The target is a 2Fe-2S ferredoxin-type domain-containing protein from Photobacterium angustum.

Target sequence: MHIKKKLIDKCLFFFMIKAQMEVYMSYSDIFLSEEQYIHEVDDTDVQFGCKRGVCGQCVVLINDDSNILSNKCEYEKMTLDIIGKSQKNYRLACMCKALSTGKVSLSTAI

Starting minibinder sequence: MSFFEVVEKVLEILELMIEGDDREEVREDFEDFLEEMFESFRRRVERFEKFAKRIDDEEDLRELADNLIETMRQEFELALLLMEIIYEQ

Predicted structure:
Amino acid sequence: MHIKKKLIDKCLFFFMIKAQMEVYMSYSDIFLSEEQYIHEVDDTDVQFGCKRGVCGQCVVLINDDSNILSNKCEYEKMTLDIIGKSQKNYRLACMCKALSTGKVSLSTAI
Amino acid sequence: MSFFEVVEKVLEILELMIEGDDREEVREDFEDFLEEMFESFRRRVERFEKFAKRIDDEEDLRELADNLIETMRQEFELALLLMEIIYEQ
Repeated sequence: MHIKKKLIDKCLFFFMIKAQMEVYMSYSDIFLSEEQYIHEVDDTDVQFGCKRGVCGQCVVLINDDSNILSNKCEYEKMTLDIIGKSQKNYRLACMCKALSTGKVSLSTAI
Repeated sequence: MSFFEVVEKVLEILELMIEGDDREEVREDFEDFLEEMFESFRRRVERFEKFAKRIDDEEDLRELADNLIETMRQEFELALLLMEIIYEQ
């Protein structure tokens, strides 16, 4: 019993650390005007590449509770699927456009 | 399989180990997980090859390929960590 608990605690500890490093570093609030792309906002921590939805560099977790963002287009869906980020609230930040003024939250933990 | 599905499966197998499940059943579940993960890798590479024909910019292609490889590497590392744990017992 002690050996099993020590192994599990160690595994959970390592897993939690790896998950924190790879999935959840922090969420930041982004305020968008109607028709504004996330990549047009100053001072985000997002790493952008092509800005065309094809390279996958700008993948983020998005919280869009107010449902203000544009839907994923075909290229974004294909890129997310290829890089294994097709479920949950993953988006390519460069393809996220506000359809109305509002707030979204994002995390760059991947 | 996506990244979160890999994480969820790793946690499920760890939970089975905590609950004291039969070692053979845990190893069988892990082997099924590996098969599913590698099949997913194969399918994603095939999808990349097809999508790549539609991408004109060589740098975009290279970055997409790098991101595909990096995410597969991350998923495989989780599997290796789990394997070390399973076979230490």

All structures and binding effects described here are inferred by computation, not observed in experiments.

Binding after I18T+G20A+E63Y+I85M is predicted to be about the same. Binder Y63 keeps the glutamate's contact with target C55 and adds Q57, while M85 newly reaches target K10 and F13. Positions 18 and 20 stay out of steady contact. The gains may be offset by losses, including the salt bridge from binder D57 to target R52. The starting design remains the baseline.

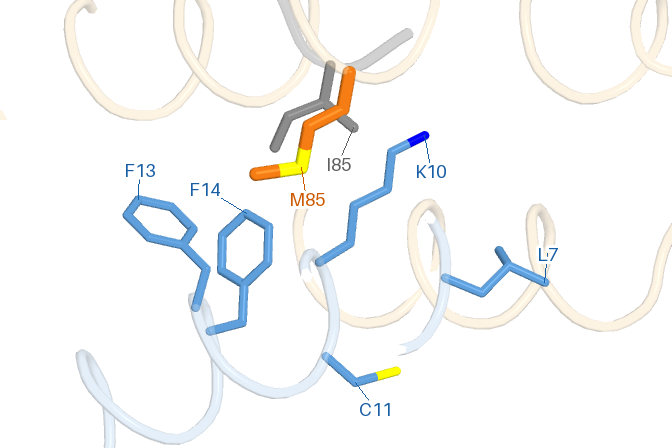
I85M beside target K10, F13 and F14, with the old side chain in gray, the new one in orange and target residues in blue. In every panel, a dashed line is a polar contact in that particular model; only those that persist from model to model count as bonds in the text.

The F4L+L64Y edits severely compromise predicted affinity, leaving no reliable model of the complex. In the baseline, binder F4 rests against target L61, K88 and Y90, and L64 against target C55 and I82. Tyrosine may be too bulky for the latter site, though either edit could be responsible. Both are dropped.

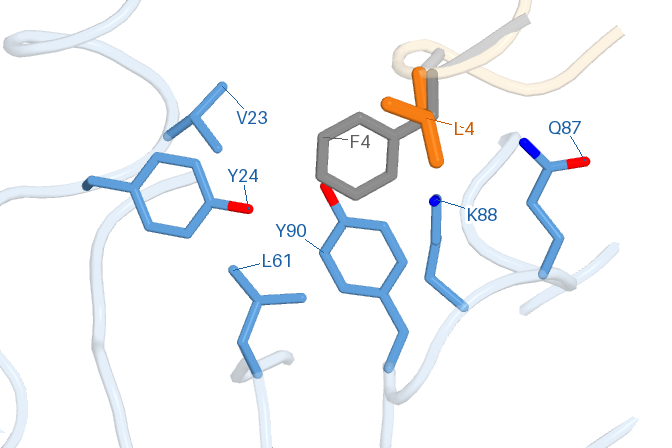
F4L laid onto the baseline pose, near target Y24, L61, K88 and Y90.

Taken together, V7L+Q89V appear binding-neutral in the model. The longer leucine on the binder's first helix reaches target I17 and Y24, where valine had no lasting contact, but binder F4 loses target Y90. Position 89 stays off the interface. The baseline is unchanged.

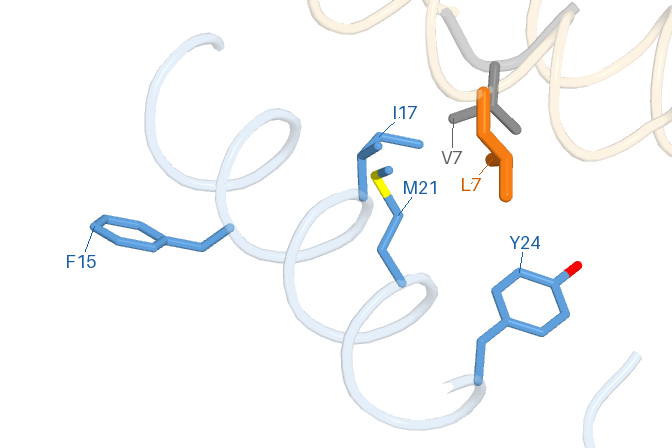
V7L with target F15, I17, M21 and Y24.

F4M+V10L+R47F+L78A is predicted to be unfavorable for binding. Binder M4 keeps target Y90 and trades L61 and K88 for Q87. Binder L10 meets target F15, which A78 only grazes. F47 lies against target M78, D81 and I82 but cannot form the arginine's salt bridge to D81. No single loss clearly explains the decline, and the edits are discarded.

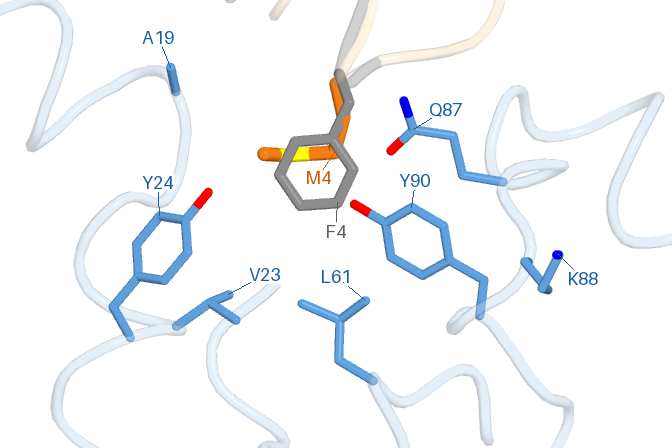
F4M with target Y24, L61, Q87, K88 and Y90.

Binding after S2D+F4M+V7L+L14S is predicted to be stronger. Where serine hydrogen-bonded to target Q87, binder D2 bonds to the backbone of both S86 and Q87, whose amide groups can suit a carboxylate. M4 retains only target Y90, but L7 now meets target M21 and Y24, and S14 meets target F13 and F14. Binder V10 and I18 also join the interface, although R47 loses its salt bridge.

The small serine may let the first helix settle against this hydrophobic target helix. However, no edit is isolated, and F4M and V7L have both appeared in designs that did not improve. This design becomes the baseline.

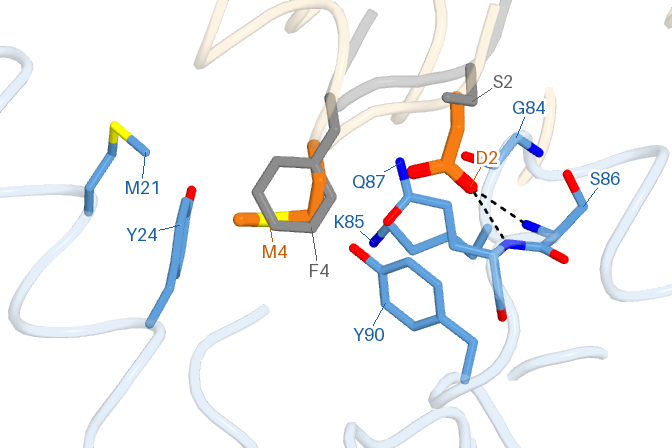
S2D and F4M with target K85, S86, Q87 and Y90.

The E35R+E63M edits boost predicted affinity. Binder M63 keeps target C55 and adds G49, while position 35 has no steady contact before or after. Binder L64 gains a backbone hydrogen bond to target C55, and R47 recovers its salt bridge to target D81. A flexible, uncharged methionine plausibly fits this loop better than glutamate, though an indirect effect of R35 cannot be excluded. Both edits enter the baseline.

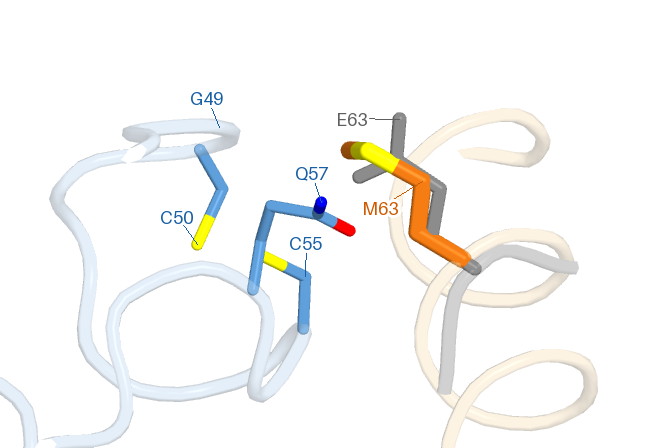
E63M with target G49, C50, C55 and Q57.

As a pair, L64P+L82Y appear to strongly disfavor binding, and no dependable pose is predicted. Proline lacks a backbone amide hydrogen and tends to distort helices, so it probably disrupts the fit of binder position 64 against target C55 and I82. Tyrosine also adds bulk where binder L82 met target F13. Neither is kept.

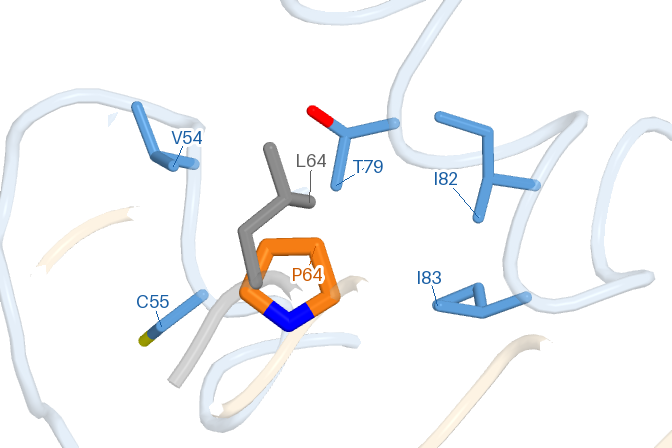
L64P with target V54, C55, I82 and I83.

E5W+N67H is computed to be unfavorable for binding. Binder E5 only brushed target Q87, and W5 finds no steady partner. H67 preserves the asparagine's hydrogen bond to the target C55 backbone, adds one to G56 and touches I83. Yet binder F51 loses target T79 and M63 loses target G49, suggesting that the local gain comes at the expense of nearby packing. The baseline stands.

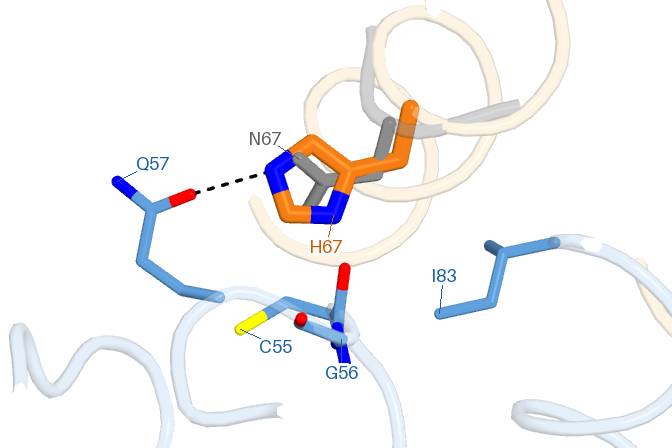
N67H with target C55, G56, Q57 and I83.

Binding after L7Y+V10I+L11W+L68Y is predicted to be weaker. Binder Y7 exchanges target Y24 for I17, I10 loses the valine's contacts with target F13 and I17, and W11 keeps target F14 and K18 but loses I17. Y68 touches target I82 as leucine did. Every side chain grows, and together they may hold the first helix away from the target. The set is rejected.

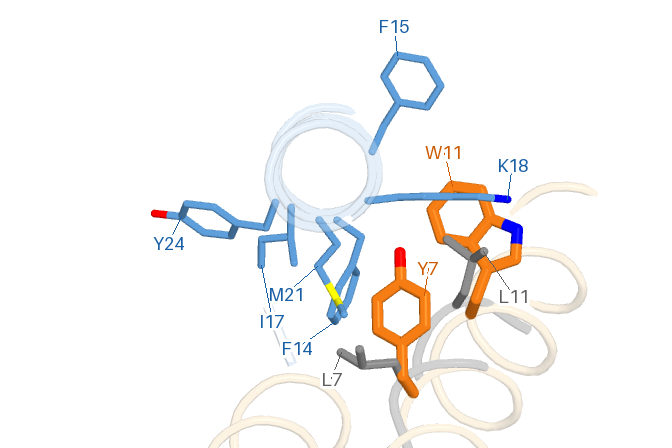
L7Y and L11W with target F14, I17, K18, M21 and Y24.

The I18L+R44E+F51L+L64F edits sharply compromise predicted affinity, and the model cannot place the binder with confidence. Baseline I18 contacts target K10, C11 and F14, while binder R44, F51 and L64 all meet target I82. A charge reversal, a lost ring and added bulk thus converge on one patch, although their effects cannot be separated. None is retained.

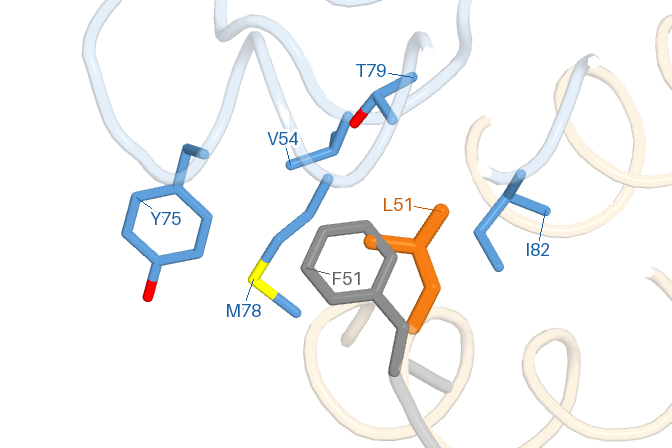
F51L with target Y75, M78, T79 and I82.

In combination, D2H+F3Y+E8M+L11F appear to disfavor binding in the model. Binder H2 replaces the aspartate's hydrogen bonds with ones to the target G84 backbone and S86. Y3 touches target I110 but gives up the phenylalanine's contacts with Y24 and K85 and its backbone bond to G84. M8 sits more firmly on target M21, while F11, like W11 earlier, loses target I17. The first helix seems less well seated, and the baseline is kept.

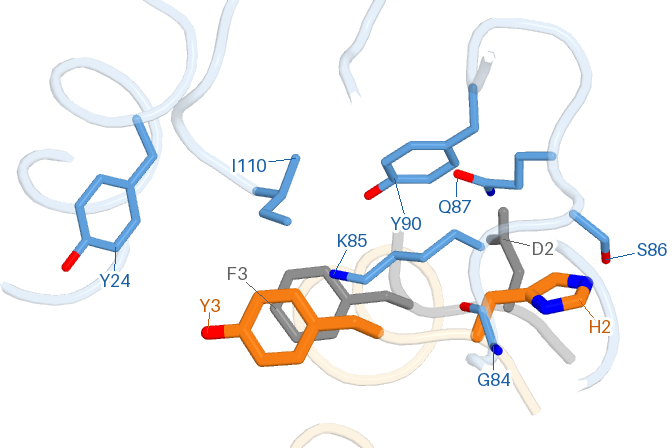
D2H and F3Y with target Y24, G84, S86, Q87 and I110.

F51I+D60F is predicted to be highly unfavorable for binding. The phenylalanine ring at binder position 51 spanned target Y75, M78, T79 and I82, whereas isoleucine reaches only M78 and I82. Binder F60 still touches target V54 but forfeits the aspartate's salt bridge to R52. Both reduced packing and the lost charge pair could contribute, and the edits are dropped.

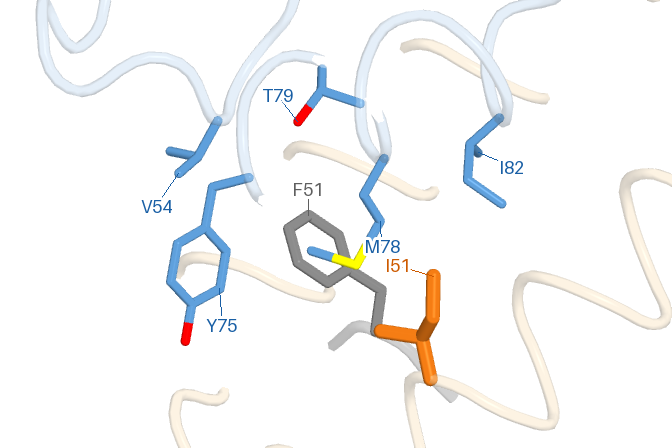
F51I with target Y75, M78, T79 and I82.

Binding after F3T+S14L+R44P+F51D is predicted to be much weaker, with no credible pose. Binder T3 lacks the ring that met target Y24 and K85, and L14 restores bulk beside target F13 and F14. P44 puts proline into the second helix, and D51 puts a charge against the largely nonpolar patch around target M78 and I82. Any of these could be damaging, so the baseline is unchanged.

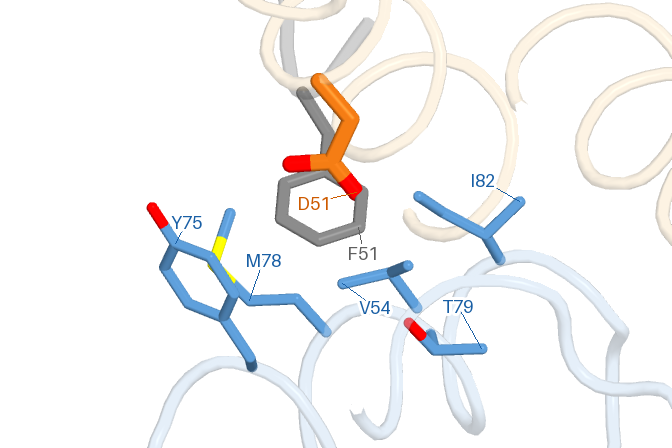
F51D laid onto the baseline pose, near target Y75, M78, T79 and I82.

The L11A+T71A edits largely spare predicted affinity. Binder A11 loses the leucine's contacts with target F14, I17 and K18. A71 still touches target I83 but, lacking a hydroxyl, no longer hydrogen-bonds to its backbone. These interactions seem dispensable, and position 11 may tolerate shrinking better than enlargement. With no clear gain, the edits are not adopted.

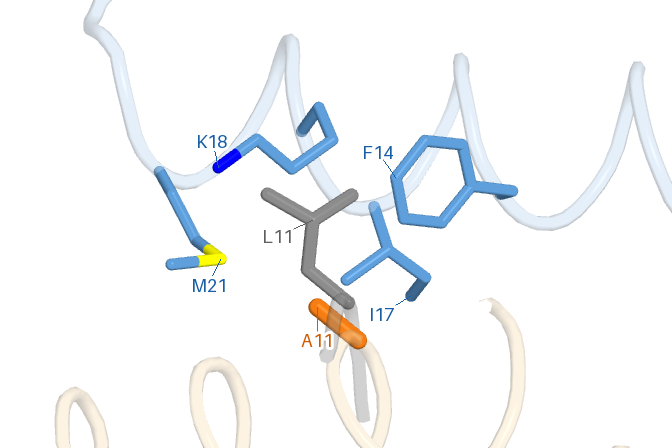
L11A with target F14, I17, K18 and M21.

Taken together, M17A+L61A appear binding-neutral in the model. Binder A17 gives up the methionine's contact with target K10, and binder position 61 has no steady contact in either form. Both side chains seem peripheral to binding, and the baseline stays.

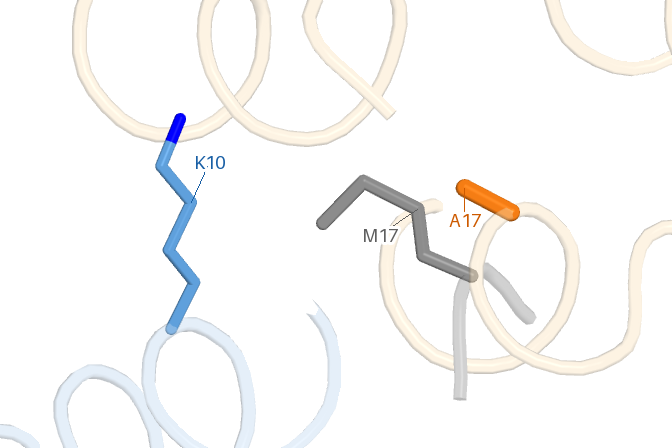
M17A with target K10.

V10A+R47L is predicted to be roughly neutral for binding. Binder A10 keeps target F13 but loses I17. L47 exchanges the salt bridge to target D81 for packing against M78, D81 and I82, much as F47 did. The bridge therefore looks replaceable, and is unlikely by itself to explain the decline in the F47 design. The baseline is retained.

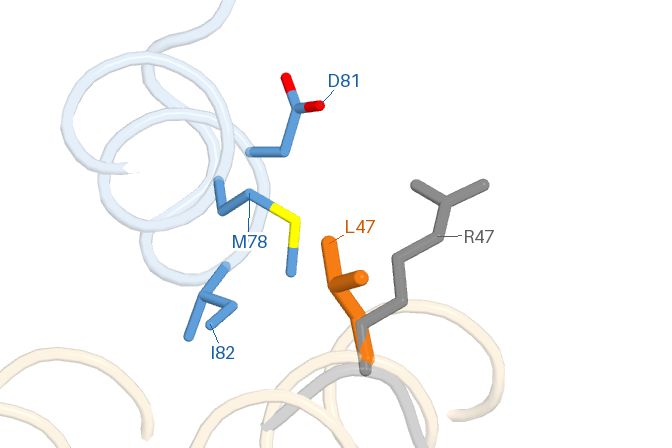
R47L with target M78, D81 and I82.

Binding after I18V+D60E is predicted to be essentially unchanged. Binder V18 preserves the isoleucine's contacts with target K10, C11 and F14. E60 keeps both the salt bridge to target R52 and the contact with V54, and also reaches C50. Each edit conserves the original chemistry, which probably explains the tolerance. Neither is carried forward.

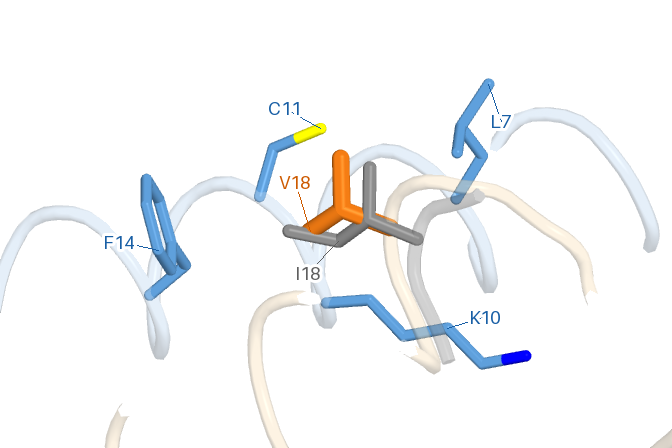
I18V with target L7, K10, C11 and F14.

The best design overall is the starting sequence with S2D+F4M+V7L+L14S+E35R+E63M, which is predicted to bind better than the start and has a confidently modelled interface.

Final sequence: MDFMEVLEKVLEISELMIEGDDREEVREDFEDFLREMFESFRRRVERFEKFAKRIDDEEDLRMLADNLIETMRQEFELALLLMEIIYEQ

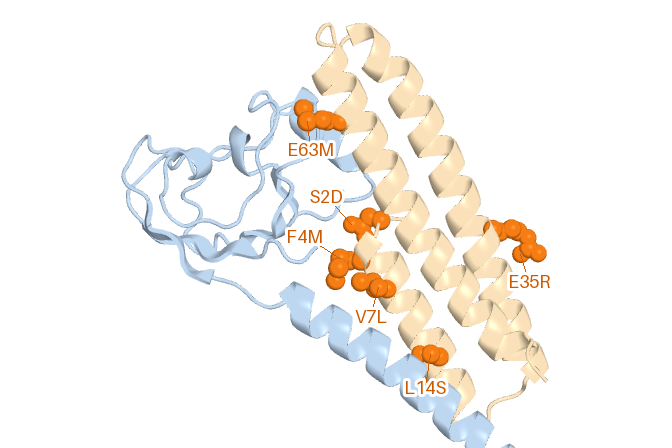
The final complex, with the target in pale blue, the binder in pale orange and side chains that differ from the start as orange spheres.

The predictions favor a binder that surrounds target I82 and covers the neighboring helix surface and C55 loop. Binder F51 supplies a broad aromatic ring and L64 a medium-sized aliphatic side chain. Every design that replaces either fares far worse, as do those replacing binder R44, though always alongside other edits. Methionine is favored at binder position 63, and an acidic residue at 60 to pair with target R52.

Along the binder's first helix, the predictions favor aspartate at 2 and phenylalanine at 3 beside the target loop from G84 to Q87. Further along, they favor leucine at 7, a small residue at 14 and compact side chains at 10, 11 and 18 against the target helix from K10 to M21. Binder positions 17, 47 and 71 appear more permissive. The edits to avoid are large aromatics at 7, 11 or 64, proline in the contacting helices, and smaller or charged residues at 51.